Scientist: Which surface does this antibody Fv cover on its target, a DUF3892 domain-containing protein from Flavobacterium?

The target is: MERYYISQVRKDIHGVVTDVMLHFSNSQTLSIIGIKNTAFVIQLINSGNSVYTMIWGYPTWHSGAEVSVVRSADGRSYLRTNRNQNDRDNLDNLFPLQN

The starting design is: VH: QVQLQQSDAELVKPGASVKISCKASGYDFEYFSMHWVKQKPEQGLEWIGYIRVFGDYTKYNEKFKGKATLTADKSSSTAYMQLNSLTSEDSAVYFCKMGFAGYWGQGTTLTVSS VL: DIVMTQSQKFMSTSLGNRVSVTCKASQNIGNYLAWFQQKPGQSPKTLIYSASTRHSGVPDRFTGSGSGTDFTLTINNVQSEDLAEYFCQQYYNSPYTFGGGTKLEIK

Predicted complex (target, then binder):
Amino acid sequence: MERYYISQVRKDIHGVVTDVMLHFSNSQTLSIIGIKNTAFVIQLINSGNSVYTMIWGYPTWHSGAEVSVVRSADGRSYLRTNRNQNDRDNLDNLFPLQN
Amino acid sequence: QVQLQQSDAELVKPGASVKISCKASGYDFEYFSMHWVKQKPEQGLEWIGYIRVFGDYTKYNEKFKGKATLTADKSSSTAYMQLNSLTSEDSAVYFCKMGFAGYWGQGTTLTVSS
Amino acid sequence: DIVMTQSQKFMSTSLGNRVSVTCKASQNIGNYLAWFQQKPGQSPKTLIYSASTRHSGVPDRFTGSGSGTDFTLTINNVQSEDLAEYFCQQYYNSPYTFGGGTKLEIK
């Protein structure tokens, strides 16, 4: 099963995720795609791909929560994890993108 | 806007080969699988395979191995499907599709006529 | 191969009614199911992915439900433009098979 993973995020001054560190898995290997913006990840999900967070749990990475696309009241799309529909709850526990 | 523009309808003789194209725009072509689907009115829809430039990977429905060959050109954002040793059973409409559940191309009608 | 069964080949309804199109998988496919709409003379259009998530631009009168083996596409408040054939497809395991389709007629 092919999956994409987000390991790190970049947020704007309002705390909204704008960019991610993206990875690809074919169940045997984990490959780095690199830094992608939120629009790219939304397109992945909207084309039927599975996207999860990766959570560090010494000594290795573990599959985290599923990432979904949610539309805000103003019609903009954004990413979240969990099913509780909290805008800021999703992805917030990931490490920040390195400079 | 995601768009998938397929090549024009083809009329070919049995035994020949044809190469159908699907030009993608509106997304980063490299990182999304391009799927191919066959439609015949009496037999419904059949998944042929997909190609993904990232990781240089193709996957085929076993039924279409040897019949179909999938390739892609990253620089032109174009996927190709070559169909070999054509018979009347290959007459169908062929679609490209972005990912497992993404946007569809307009279709390419292939008619194999003796 | 995973067999996808749409037992209703034809359905007929009136404007404003609610209709349900069913799709059954021969094995558990989780939520790896999509619904497509194909209007006469057109290419398919994605309606639903992940069993219940609407694709971009799809009206909210289209809803998907189910998981595992039994799936339903529900069309509320049927409109004249909903005249189409509806297909399910599983994308759990290769080959990624389609259902046989359900043609919706509107009177």

Colleague: It covers a helix bearing target Phe40 through Ser47, neighboring strands carrying Tyr4, Phe24, Ile33 and Lys36, and Glu2 near the amino terminus. Numbering is sequential along each chain. All structures and binding outcomes here come from computation, not measurement.

Scientist: How does the first step, heavy-chain A101G in CDR-H3, fare?

Colleague: It ranks far lower than the start, which remains the working design. Ala101 hydrogen-bonds to target Ser47, backbone to backbone. Glycine might loosen the loop, but there is no reliable structure to confirm that.

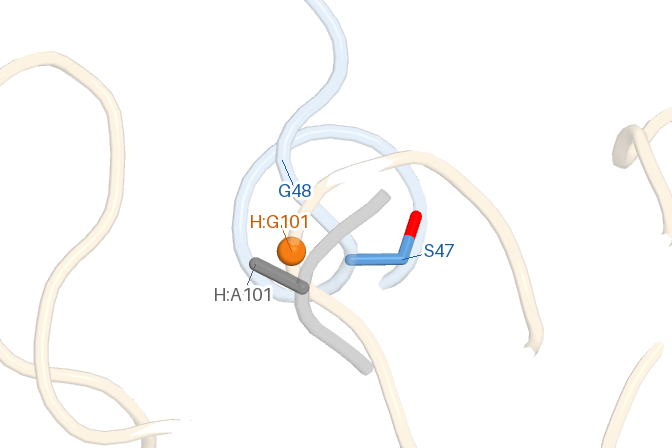
Heavy-chain A101G beside target Ser47 and Gly48, with the old side chain gray, the new orange and target residues blue. Dashes in these pictures mark polar contacts in a single prediction; some don't hold up in repeat predictions, and the text doesn't count them.

Scientist: What about heavy-chain G99D, in the same loop?

Colleague: The ranking is about level, so glycine stays. Where it only grazes target Ser47, aspartate packs there and hydrogen-bonds to target Asn49. However, light-chain His55 loses its bond to the target's Asn46 backbone, possibly offsetting the gain.

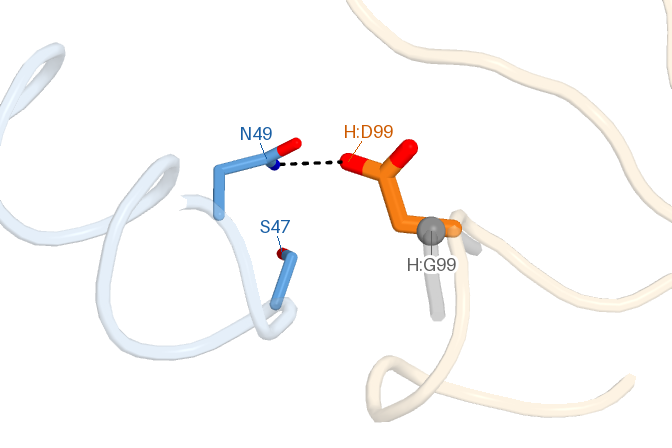
Heavy-chain G99D with target Ser47 and Asn49.

Scientist: And heavy-chain Y27H with light-chain S56N?

Colleague: That pair ranks far lower and is dropped. Originally, heavy-chain Tyr27 just brushes target Gln43, as light-chain Ser56 does target Arg71. Such faint contacts don't explain the fall, and the variant's placement is uncertain.

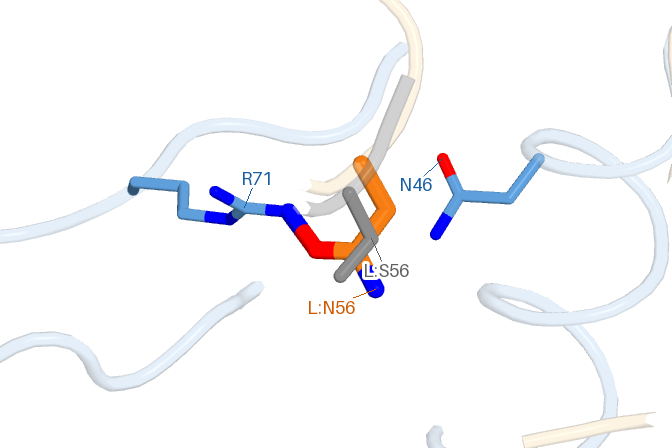
Light-chain S56N with target Asn46 and Arg71.

Scientist: What does heavy-chain D28E do in CDR-H1?

Colleague: It ranks higher and becomes the working design. Both acids form a salt bridge with target Lys36 and rest against target Phe40. Glutamate's extra methylene may ease the reach, though the contacts themselves show no difference.

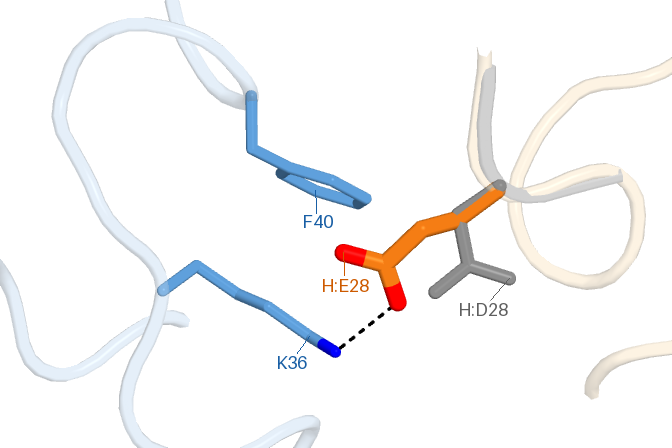
Heavy-chain D28E with target Lys36 and Phe40.

Scientist: How about heavy-chain F32V plus light-chain Y49H?

Colleague: Far lower, so neither is kept. In CDR-H1, Phe32 lies against target Phe40, Gln43 and Leu44, while the smaller valine hardly reaches the helix. Framework Tyr49 packs against target Ile45 and Asn46 and hydrogen-bonds to the latter; histidine keeps that packing but bonds to the Ile45 backbone. Losing the phenyl ring plausibly hurts, but the edits aren't separated.

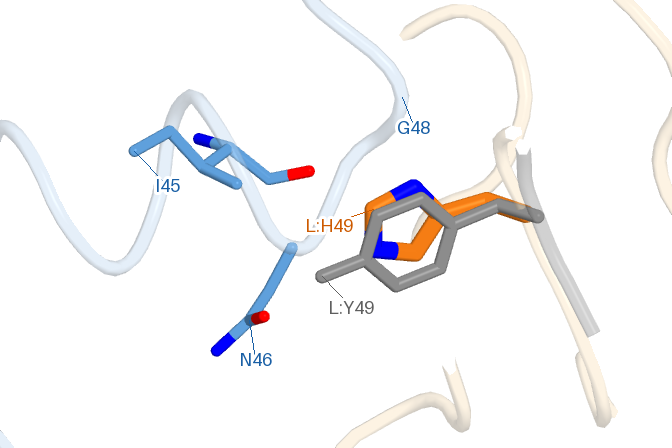
Light-chain Y49H with target Ile45, Asn46 and Gly48.

Scientist: And light-chain Y49R?

Colleague: It roughly ties the working design and isn't adopted. Arginine preserves tyrosine's packing and its bond to target Asn46, adding a hydrogen bond to the target's Ile45 backbone without evident benefit.

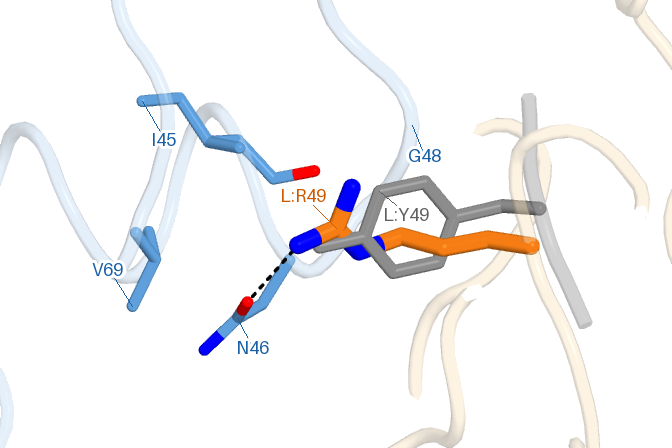
Light-chain Y49R with target Ile45, Asn46, Gly48 and Val69.

Scientist: Where does heavy-chain F32E land?

Colleague: It ranks lower, and phenylalanine stays. Glutamate trades the ring's packing for hydrogen bonds to target Ser47 and Asn49. Heavy-chain Glu28 also loses its salt bridge, and heavy-chain Gly26 its bond to target Gln43. Polar bonds seem a poor substitute for covering this largely hydrophobic patch.

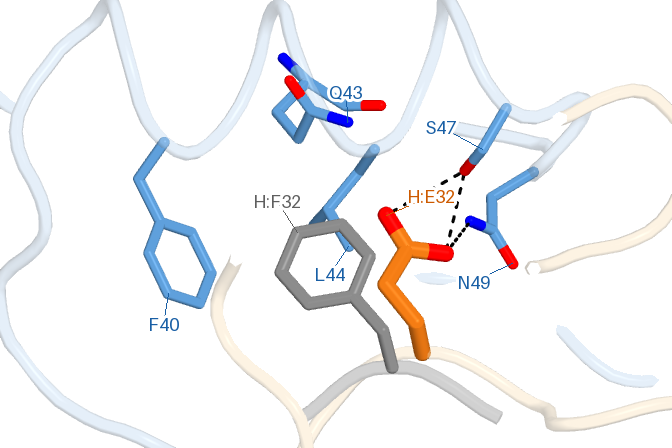
Heavy-chain F32E with target Phe40, Gln43, Leu44, Ser47 and Asn49.

Scientist: What comes of heavy-chain R52D with light-chain Y49V?

Colleague: The design ranks far lower and is set aside. Arg52 in CDR-H2 forms a salt bridge with target Glu2; aspartate loses it and may repel that acid. Light-chain Val49 still touches target Asn46 but gives up the hydrogen bond and the packing against target Ile45. Either loss could matter.

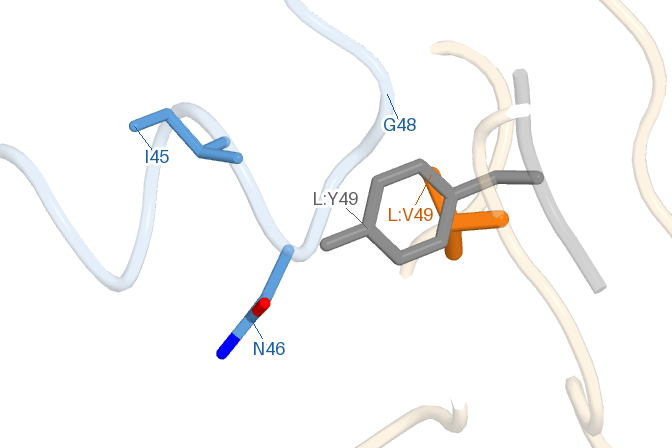
Light-chain Y49V with target Ile45, Asn46 and Gly48.

Scientist: And the step pairing heavy-chain G99D with light-chain H55S?

Colleague: Together they rank higher, and both join the working design. Heavy-chain Asp99 hydrogen-bonds to target Ser47 and Asn49, well beyond glycine's glancing contact, while Ser55 in CDR-L2 gives up histidine's hold on target Asn46. Since G99D alone is neutral earlier, the benefit may depend on H55S or on the heavy-chain Glu28 now present.

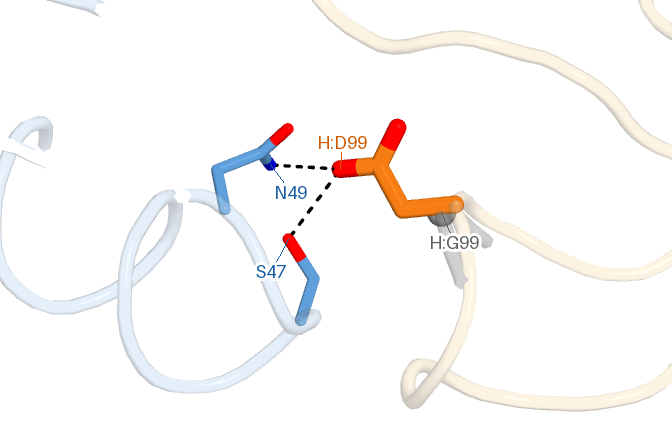
Heavy-chain G99D with target Ser47 and Asn49.

Scientist: What happens with heavy-chain S33E in CDR-H1?

Colleague: It ranks far lower and is discarded. Serine has no lasting target contact, and the variant can't be placed with confidence. Crowding or repulsion from target Glu2 is only a guess.

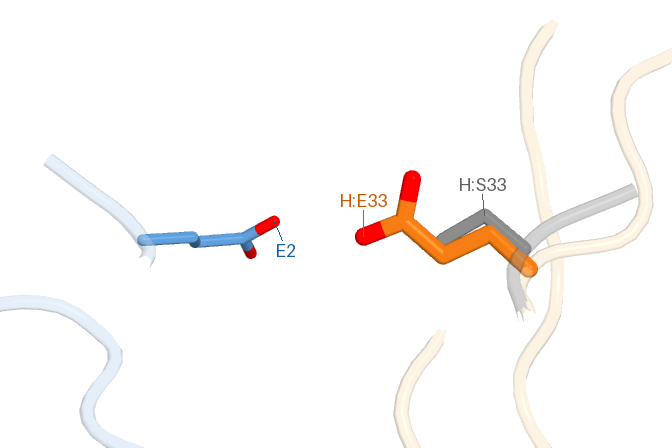
Heavy-chain S33E with target Glu2.

Scientist: How do heavy-chain V53P and light-chain Y49R do?

Colleague: They rank higher and are carried forward. Light-chain Arg49 keeps tyrosine's contacts and adds hydrogen bonds to the backbone of target Ile45 and Asn46. Neither valine nor proline steadily touches the target, but neighboring heavy-chain Arg52 gains packing and a hydrogen bond with target Tyr4. Proline may settle CDR-H2, which would fit the earlier tie for Y49R alone, although the background has changed.

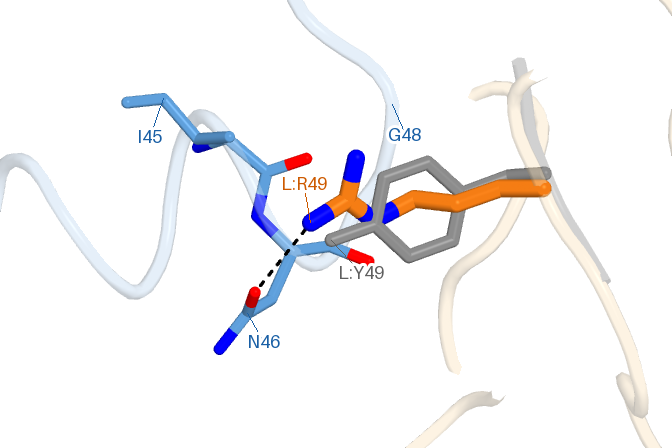
Light-chain Y49R with target Ile45, Asn46 and Gly48.

Scientist: What about heavy-chain F32T and M98P?

Colleague: These rank far lower, leaving the working design unchanged. They remove the Phe32 ring from the target helix and the Met98 side chain from target Gln43, and proline may distort CDR-H3. With no trustworthy structure or separate variants, the blame can't be divided.

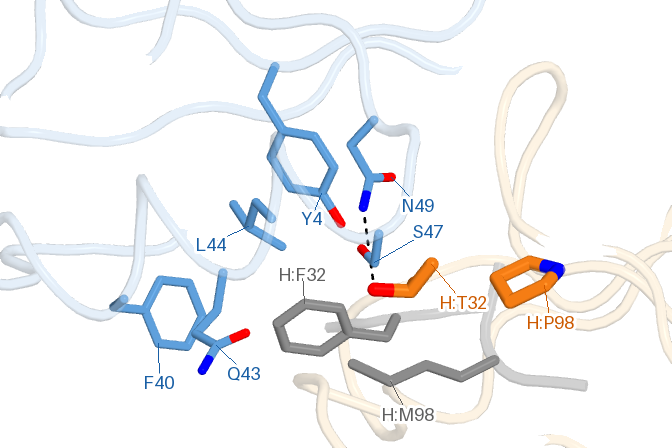
Heavy-chain F32T and M98P with target Phe40, Gln43, Leu44 and Ser47.

Scientist: And heavy-chain F32Y with heavy-chain Y50F?

Colleague: Lower, so both are dropped. Tyr32 retains the ring's packing and adds a bond to the target's Phe40 backbone. Phe50 in CDR-H2 lacks the hydroxyl that bonds to target Glu2, and heavy-chain Arg52 loses its salt bridge. Heavy-chain Tyr57 and Lys59 engage that acid instead, perhaps less effectively, but neither edit is isolated.

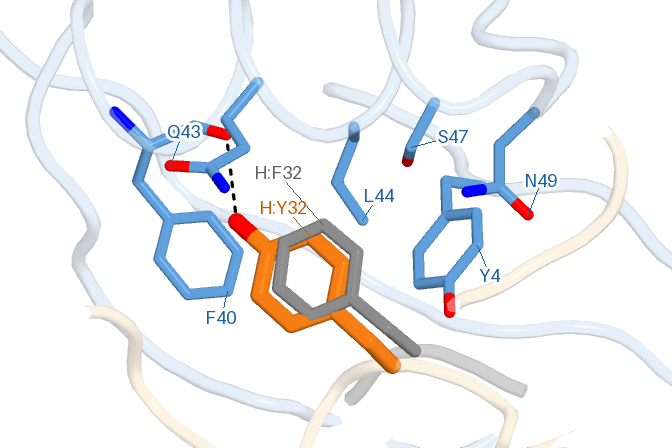
Heavy-chain F32Y with target Tyr4, Phe40, Gln43 and Leu44.

Scientist: How does light-chain Y32L in CDR-L1 compare?

Colleague: The ranking hardly moves, and tyrosine stays. It only skims target Ser50, and leucine makes no persistent contact, suggesting a peripheral position.

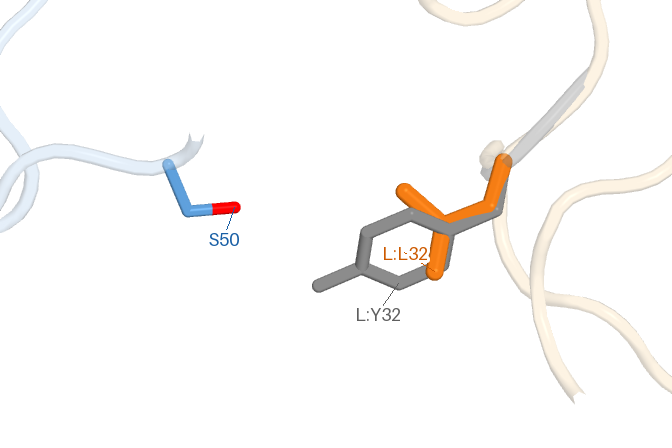
Light-chain Y32L with target Ser50.

Scientist: What of heavy-chain E28P with light-chain R49N?

Colleague: This step ranks lower and isn't kept. Proline still packs against target Phe40 but has no charge to pair with target Lys36. The shorter asparagine holds target Asn46 yet no longer reaches Ile45. Both losses may contribute.

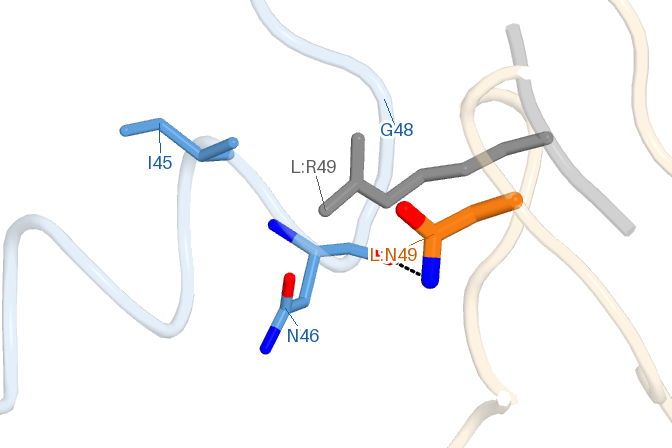
Light-chain R49N with target Ile45, Asn46 and Gly48.

Scientist: And heavy-chain G102M in CDR-H3?

Colleague: It ranks lower, so glycine remains. Glycine scarcely meets target Ser47, whereas methionine packs against it and target Asn46. But heavy-chain Asp99 loses its bond to Ser47, and light-chain Arg49 its bond to target Ile45. The added bulk seems to displace useful neighbors.

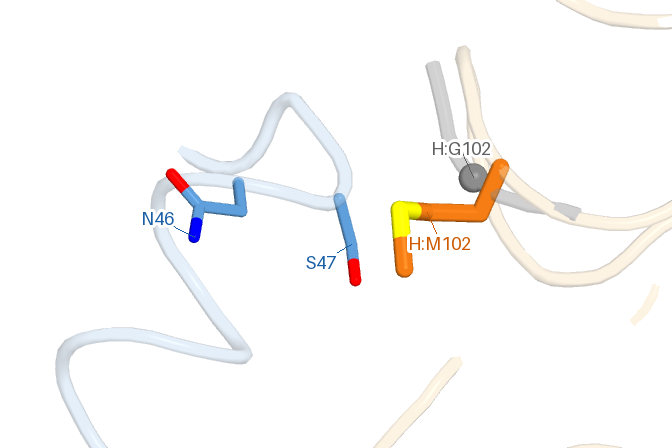
Heavy-chain G102M with target Asn46 and Ser47.

Scientist: Which design is best overall?

Colleague: The one with heavy-chain D28E, V53P and G99D and light-chain Y49R and H55S. It ranks far higher than the start, with a confidently predicted interface.

Its sequence is: VH: QVQLQQSDAELVKPGASVKISCKASGYEFEYFSMHWVKQKPEQGLEWIGYIRPFGDYTKYNEKFKGKATLTADKSSSTAYMQLNSLTSEDSAVYFCKMDFAGYWGQGTTLTVSS VL: DIVMTQSQKFMSTSLGNRVSVTCKASQNIGNYLAWFQQKPGQSPKTLIRSASTRSSGVPDRFTGSGSGTDFTLTINNVQSEDLAEYFCQQYYNSPYTFGGGTKLEIK

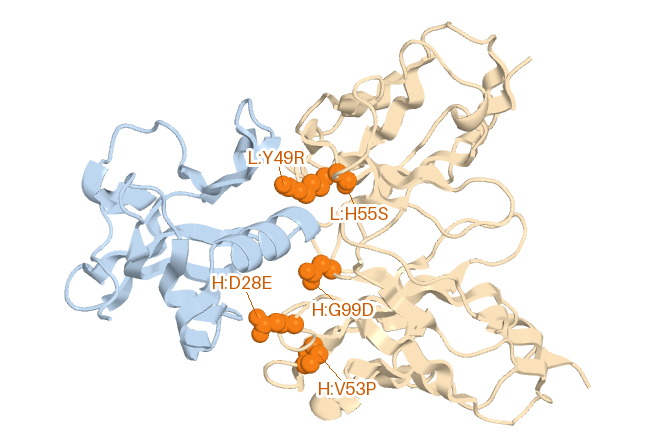
The final complex, target pale blue and binder pale orange, with side chains that differ from the start as orange spheres.

Scientist: So what does this target want from a binder?

Colleague: The predictions favor aromatic cover: heavy-chain Phe32 on the helix, with heavy-chain Tyr31 and Phe54, neither varied here, on the strands. They also favor complementary partners for the target's charges, with heavy-chain Glu28 at target Lys36, and heavy-chain Arg52 and Tyr50 at target Glu2, perhaps supported by heavy-chain Pro53.

The helix end suits hydrogen bonding, from heavy-chain Asp99, the backbone of heavy-chain Phe100 and Ala101, and a long donor such as light-chain Arg49, alongside a small light-chain Ser55. Several of these preferences rest on paired edits.

In the heavy chain, the predictions argue against glutamate at 32 or 33, glycine at 101 and methionine's bulk at 102. A new contact seems to help little when it costs the ones around it.